Designing a minibinder for a GatB/YqeY domain-containing protein

The target is a GatB/YqeY domain-containing protein from Katanobacteria, possibly a single domain of it.

Target sequence: MILDTLKTDLIEAMKAKEALKLGVIRYLLSEIKNKEIELRPQNQELNDGHIVKLLRKQVKKRIEIIEEYSKAARQDLVDKETAELEIVKDYLSKLDHEE

Starting binder sequence: SKAARLRRWQRRMERYLRRFPRAAALVGPEGLRRLGRALQRQVVAVFKEIAASGDKPALTEVYLLVLRALHRNHQDELGRRVKREYYRIMAAGQ

Modelled complex:
């Protein structure tokens, strides 16, 4: 389950002092926790299908934000957000191939 | 965490606190958690205040901060409305 991978990678990113990746993983884990809480009243358990949809939405929204940063000629923000986007895409590719 | 997000937004807004206090309040923790038309009107009023000052770079900076925050807080519909208003204000300043 990709949730376990994210928890393991959180520890490794902390040990390796990878600040950017650490921030992305913390955000994704927070979003997954929010989704789990949302599902509980519906008697649904969190699964990788829910996480796939969450990650796809994250990819789409981050692309939209990058476009706005580019229109504003803020290459520093484009570069940072693109690096974060690639981390999200990497996790998404793991789920798409493991299905 | 909420506290970490608050500290980041406060630092980003320090440059604008003295010139645009309503913009600073808007991007604080309570400003962007409100929903609906009242928040949209507050955002537009802030954009118009900065536009009236002639500081288009400040207007763009505040817009980018608001848009990112709205997307991160799952306020996508408000984000679309805010984007539309920003570009309308920028076009009117031509």

All structures and outcomes here are computed predictions of the interface, not measurements.

Trial 1. Could you check whether the binder edit T60->N is predicted to give the target a stronger partner than the template, meaning the best design so far? Prediction: No, a far weaker one. T60, in the binder's helix 3, only grazes target A72, and with asparagine the binder finds no reliable placement. Threonine's methyl group may suit an alanine neighbour better than a polar amide does, but so light a contact hardly explains the size of the loss.

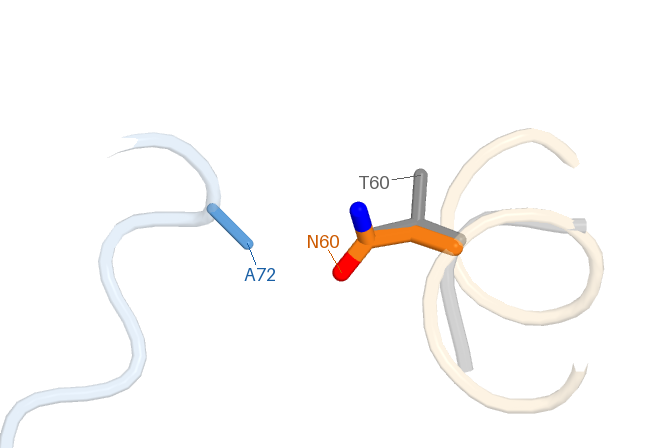
T60->N is overlaid on the template's pose near target A72, with the old side chain gray, the new one orange and the target blue. The close-ups each come from a single predicted structure, whose polar contacts are dashed; a bond that most other predictions lack is treated as absent in the text.

Trial 2. Is R80->M a gain-of-affinity edit in the model? Prediction: No, it greatly reduces affinity. R80, in the binder's helix 4, has no lasting contact with the target, yet methionine leaves the complex without a dependable pose. The edit removes a positive charge, but the contacts do not show why that would matter.

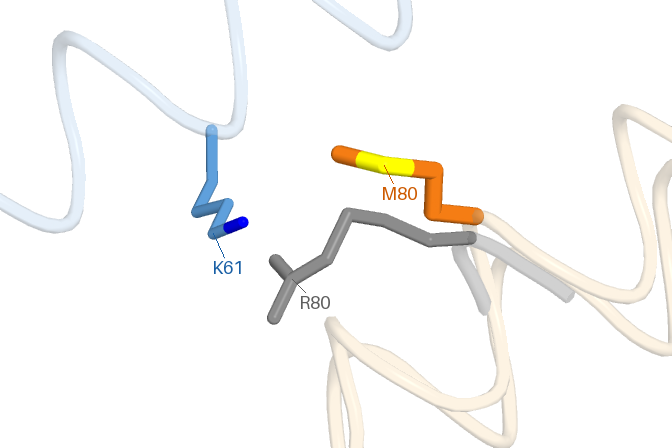
R80->M is overlaid on the template's pose near target K61.

Trial 3. What would you expect if Y63->R were applied to the binder? Prediction: Expect weaker binding, likely. Y63, in helix 3, lies against target E68 and hydrogen-bonds to it. Arginine stays against E68 and forms a salt bridge, and new contacts appear with target R74 and L77, but binder L64 and K83 both stop packing on E68. The tyrosine ring may support the fit around this glutamate better than a flexible, charged chain can.

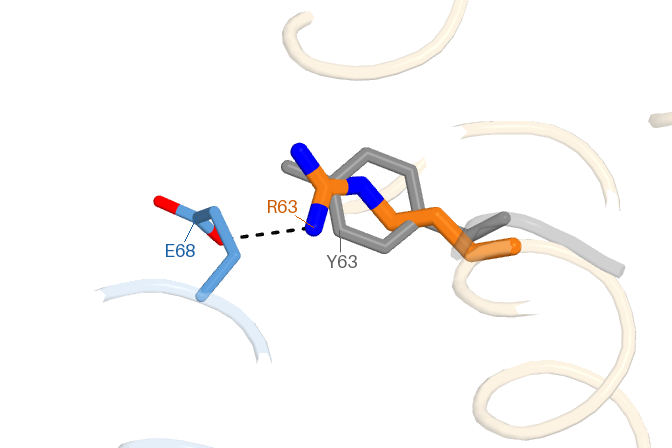
Y63->R is shown with target E68.

Trial 4. Is H71->R harmful or helpful? Prediction: Harmful, apparently. H71, in helix 3, rests on target I65. Arginine instead reaches target E81 for a salt bridge, while bringing its positive charge close to target R62. The pose shifts: binder H74 gains contacts with target Y27, S30 and E31, but binder Y63 and L64 lose their packing on target E68, and binder R72 leaves target Y27. Repulsion and lost packing plausibly outweigh the new ion pair.

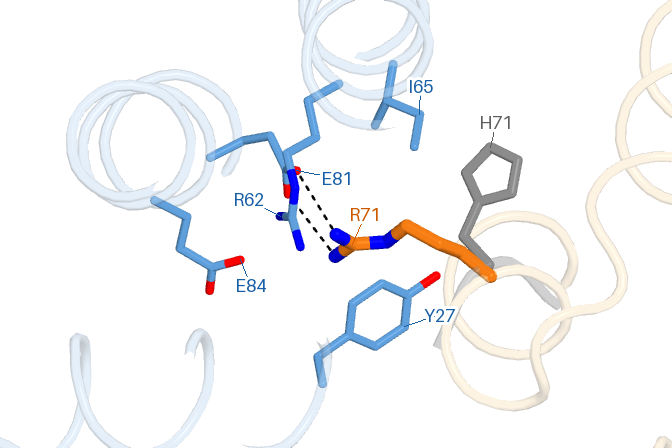
H71->R is shown in the variant's pose with target Y27, R62, I65, E81 and E84.

Trial 5. Does L64->I give the target a stronger predicted partner than the template? Prediction: Yes, a stronger partner. L64, in helix 3, packs against target E68 and Y69, and isoleucine keeps both while adding target A72. The pose shifts, settling binder T60 onto target A72 and binder R68 onto target Y69 and L77. Some contacts go, including the salt bridge from binder D76 to target K61. Isoleucine is just as nonpolar as leucine but branches nearer the backbone, a shape that seems to fit this patch better. This variant becomes the template.

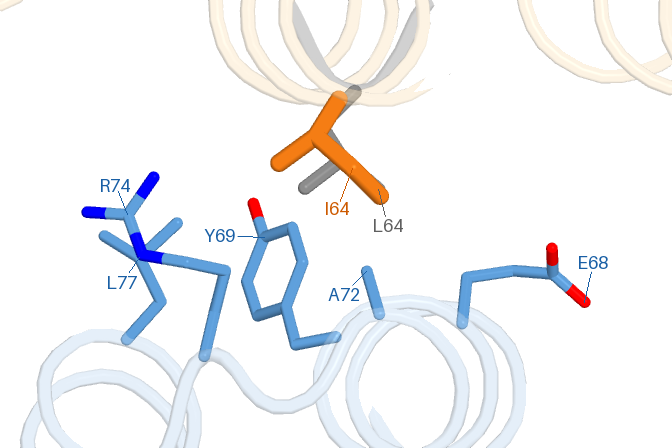
L64->I is shown with target E68, Y69, A72, R74 and L77.

Trial 6. Is E61->I a gain-of-affinity edit in the model? Prediction: No, affinity drops sharply. Binder E61, in helix 3, forms a salt bridge with R74 in a loop of the target. Isoleucine cannot pair with that charge, and no convincing complex emerges. The ion pair may help position this end of the helix, so the template keeps its glutamate.

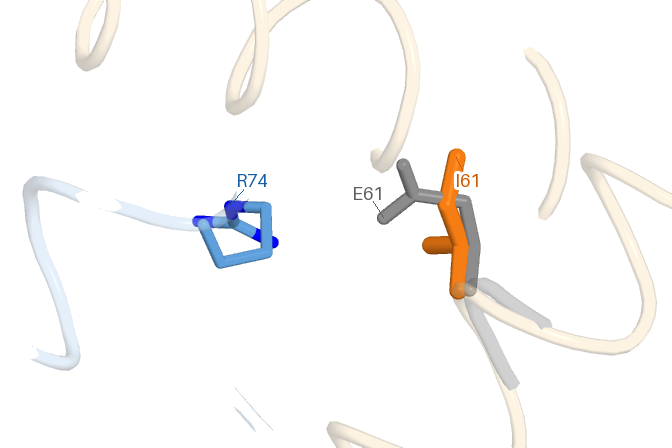
E61->I is overlaid on the template's pose near target R74.

Trial 7. What would you expect if E14->R were tested against the target? Prediction: Expect roughly unchanged binding. Neither side chain at this position in the binder's helix 1 makes sustained contact with the target, which is probably why even a charge reversal passes unnoticed. The edit is not kept.

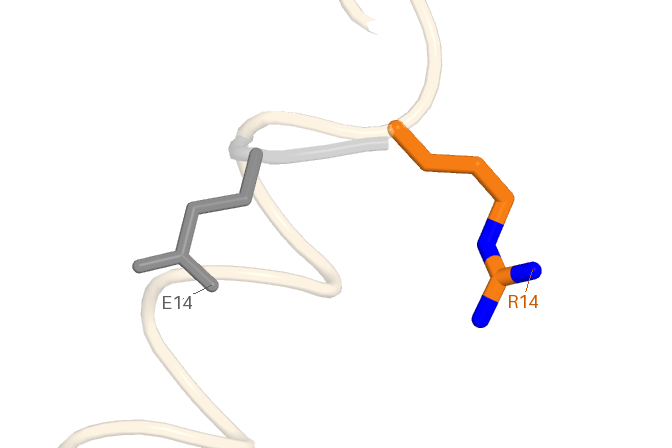
E14->R is shown in the variant's pose, with no target residue close enough to draw.

Trial 8. Is A38->R harmful or helpful? Prediction: Neither, apparently. A38 sits in the binder's helix 2, off the interface, and the much longer arginine finds no regular partner on the target either. The template stays as it is.

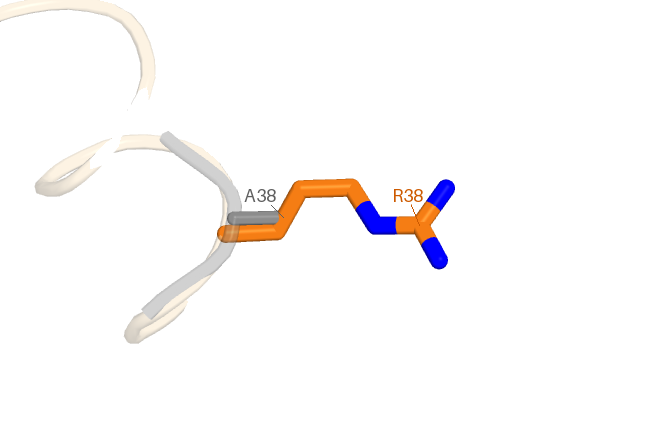
A38->R is shown with no target residue in drawing range.

Trial 9. Could you check whether L67->N makes a stronger predicted partner for the target? Prediction: No, a much weaker one. L67, in helix 3, packs against target E68, and with asparagine the binder's placement becomes uncertain. Although glutamate ends in a charge, its stem is hydrocarbon and can support a nonpolar neighbour. Asparagine probably covers that surface poorly, and it is also less suited to a helix than leucine.

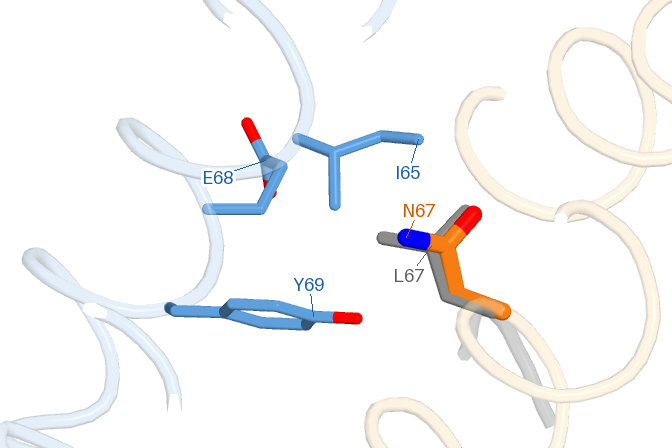
L67->N is overlaid on the template's pose near target I65, E68 and Y69.

Trial 10. Does Y16->I bring a gain in modelled affinity? Prediction: No, affinity is about the same. Neither the tyrosine nor the isoleucine at this spot in binder helix 1 engages the target steadily, so the ring and its hydroxyl seem dispensable for the interface. The edit is left behind.

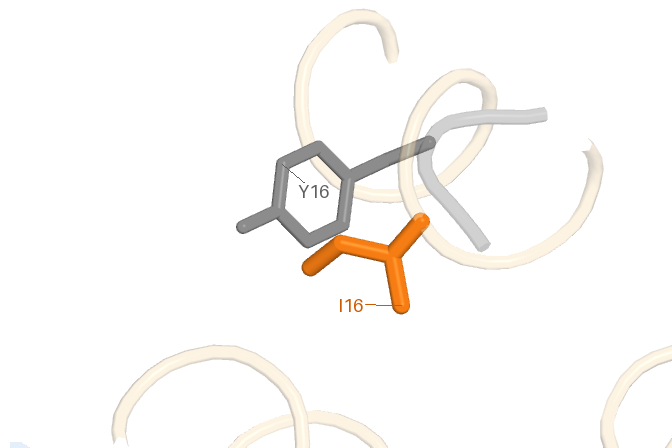
Y16->I is shown in the variant's pose, with no target residue near enough to include.

Trial 11. What would you expect if H71->F were applied to the binder? Prediction: Expect far weaker binding, likely. In the present template, H71 nestles against target Y27, R62 and I65 and makes hydrogen bonds with Y27, one involving backbone. Phenylalanine keeps I65 but moves over to target K61 and E64, with a backbone hydrogen bond to K61. As the pose shifts, binder R68 trades its packing on target Y69 and L77 for a salt bridge with target E81, and binder R72 replaces binder H74 against target Y27. With arginine also faring worse here, the site seems to favor histidine's compact ring, which can both pack and hydrogen-bond.

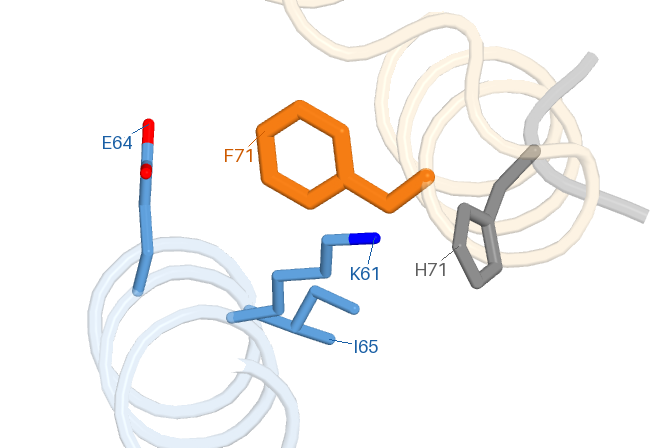
H71->F is shown in the variant's pose with target K61, E64 and I65.

Trial 12. Is A92->R harmful or helpful? Prediction: Neither, apparently. A92 lies near the end of the binder's helix 4, where neither alanine nor arginine holds a contact with the target. The added charge appears to have nothing to pair with across the interface, and it is not carried forward.

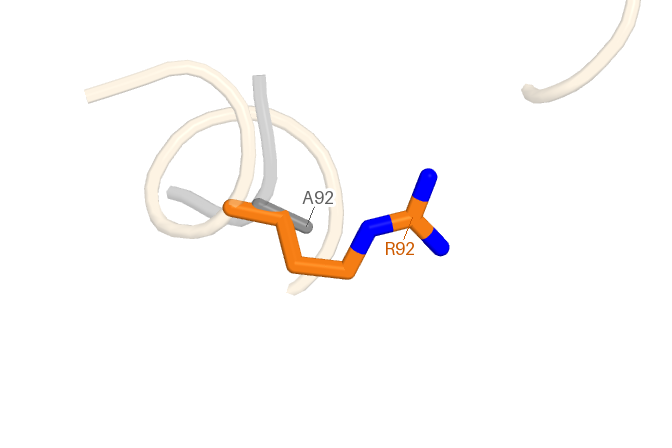
A92->R is shown with no target residue close enough to draw.

Trial 13. Does L6->I give the target a stronger predicted partner than the template? Prediction: No, a roughly equivalent one. This is the same exchange as at binder position 64, but here in helix 1 neither residue has a steady target contact. A change of branching presumably counts for little without a surface to fit against, and L6 stays.

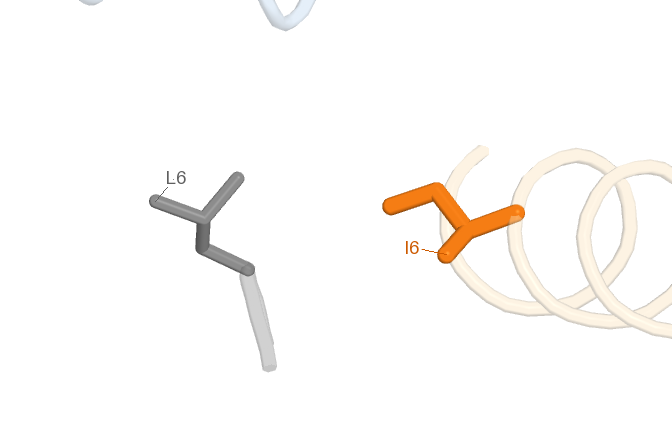
L6->I is shown in the variant's pose, with no target residue in drawing range.

Trial 14. Is I64->N a gain-of-affinity edit in the model? Prediction: No, it reduces affinity severely. Binder I64 sits against target E68, Y69 and A72, whereas the asparagine variant cannot be placed with any confidence. The two side chains are not far apart in size, so polarity is the likely cause: an amide is costly to bury against an aromatic ring and a methyl group.

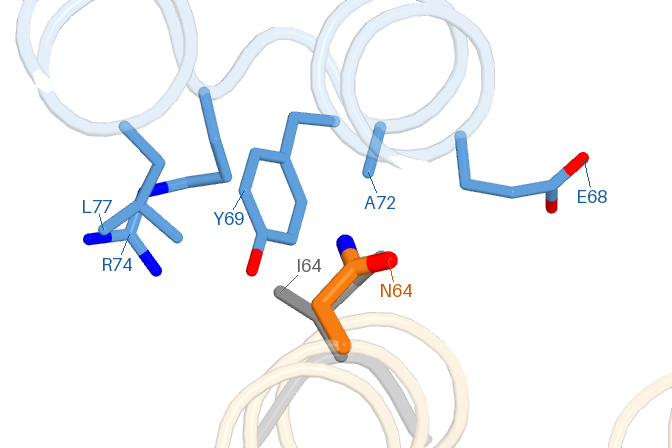
I64->N is overlaid on the template's pose near target E68, Y69, A72, R74 and L77.

Trial 15. What would you expect if D76->S were tested against the target? Prediction: Expect roughly unchanged binding. D76, in the binder's helix 4, leans on target K61 and lies near the like charge of target E31. Serine keeps the K61 contact without that repulsion. Meanwhile binder R80 gains a salt bridge with target E64, and binder H71 gives up packing and a hydrogen bond with target Y27 for a hydrogen bond to target E81. The gains and losses may simply cancel, and the template keeps D76.

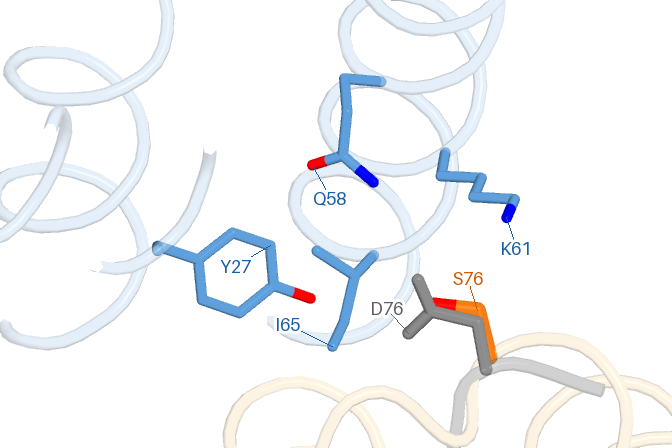
D76->S is shown with target Y27, Q58, K61 and I65.

Trial 16. Is H74->V harmful or helpful? Prediction: Harmful, apparently. H74, in the binder loop after helix 3, lies against target Y27, S30 and E31 and hydrogen-bonds to E31. Valine, shorter and with no polar group, merely brushes target K61. Binder H71 also loses packing and a hydrogen bond with target Y27, and binder I64 comes away from target E68. New contacts from binder L67 to target I65 and binder D76 to target K61 seem too little to compensate.

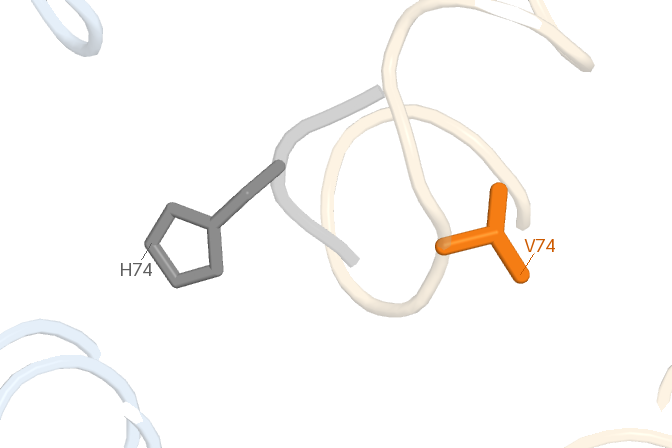
H74->V is shown in the variant's pose, with no target residue near enough to include.

Trial 17. Could you check whether A23->R gives the target a stronger predicted partner? Prediction: Yes, a stronger partner. Neither alanine nor arginine at this position in binder helix 1 keeps in touch with the target. Elsewhere, binder H74 gains a hydrogen bond to target S30, while binder I64 stops packing on target E68. The effect is presumably indirect, and the contacts do not reveal how it arises. This variant becomes the template.

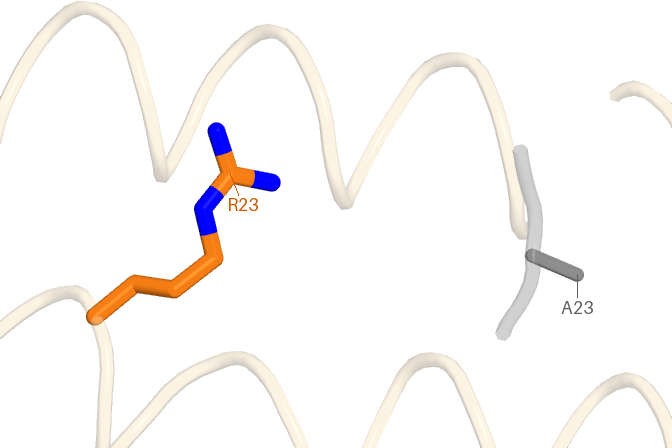
A23->R is shown in the variant's pose, with no target residue close enough to draw.

Trial 18. Does I64->D bring a gain in modelled affinity? Prediction: No, it reduces affinity. Binder I64 now packs against target Y69 and A72. With aspartate the binder adopts a different pose, in which the new side chain forms a salt bridge with target R74 and touches target L77. As with asparagine, a polar group seems unable to replace the nonpolar fit, even when it finds a charged partner. The template keeps I64.

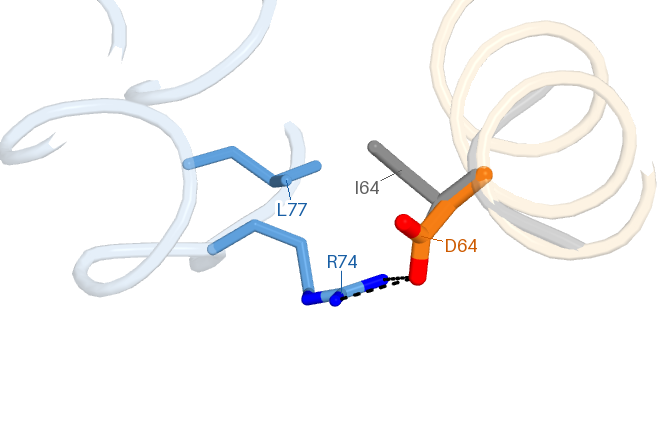
I64->D is shown in the variant's pose with target R74 and L77.

The best design overall carries L64->I and A23->R. It is predicted to bind far better than the starting binder, and its interface is modelled with confidence.

Final binder sequence: SKAARLRRWQRRMERYLRRFPRRAALVGPEGLRRLGRALQRQVVAVFKEIAASGDKPALTEVYILVLRALHRNHQDELGRRVKREYYRIMAAGQ

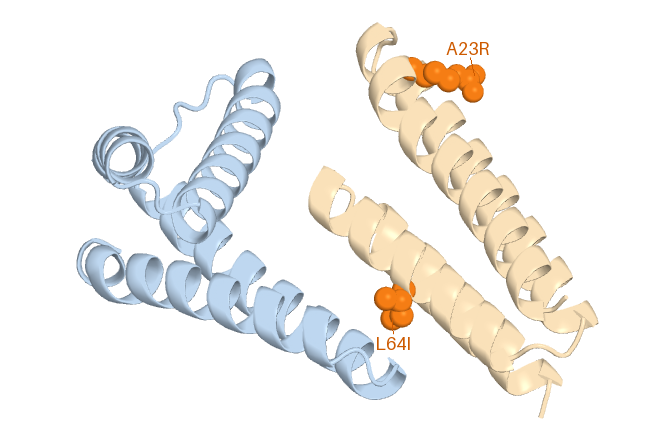
The whole final complex is shown with the target pale blue, the binder pale orange and the side chains that differ from the start as orange spheres.

What does this target want from a binder? The predictions favor nonpolar packing from helix 3: isoleucine at position 64 against target Y69 and A72, leucine at 67 against target E68, and threonine at 60 beside target A72. Target E68 also takes hydrogen bonds from binder Y63 and Y87 and a salt bridge from binder K83. Around target Y27, S30 and E31, the predictions favor histidines at binder positions 71 and 74, which combine packing with hydrogen bonding. Binder R68 rests on target Y69 and L77, and binder R72 pairs with target E81 and E84, although no trial edits R68, R72, K83 or Y87.

The predictions also favor keeping binder E61, whose salt bridge with target R74 is absent from the final model, along with R80 and R23, whose value the contacts leave unexplained. Serine is tolerated at binder position 76, and the edits at 6, 14, 16, 38 and 92 make little predicted difference. They argue against asparagine at 60, 64 or 67, against purely nonpolar replacements for the two histidines, and against trading close packing for a salt bridge, which lowers predicted affinity at 63, 64 and 71.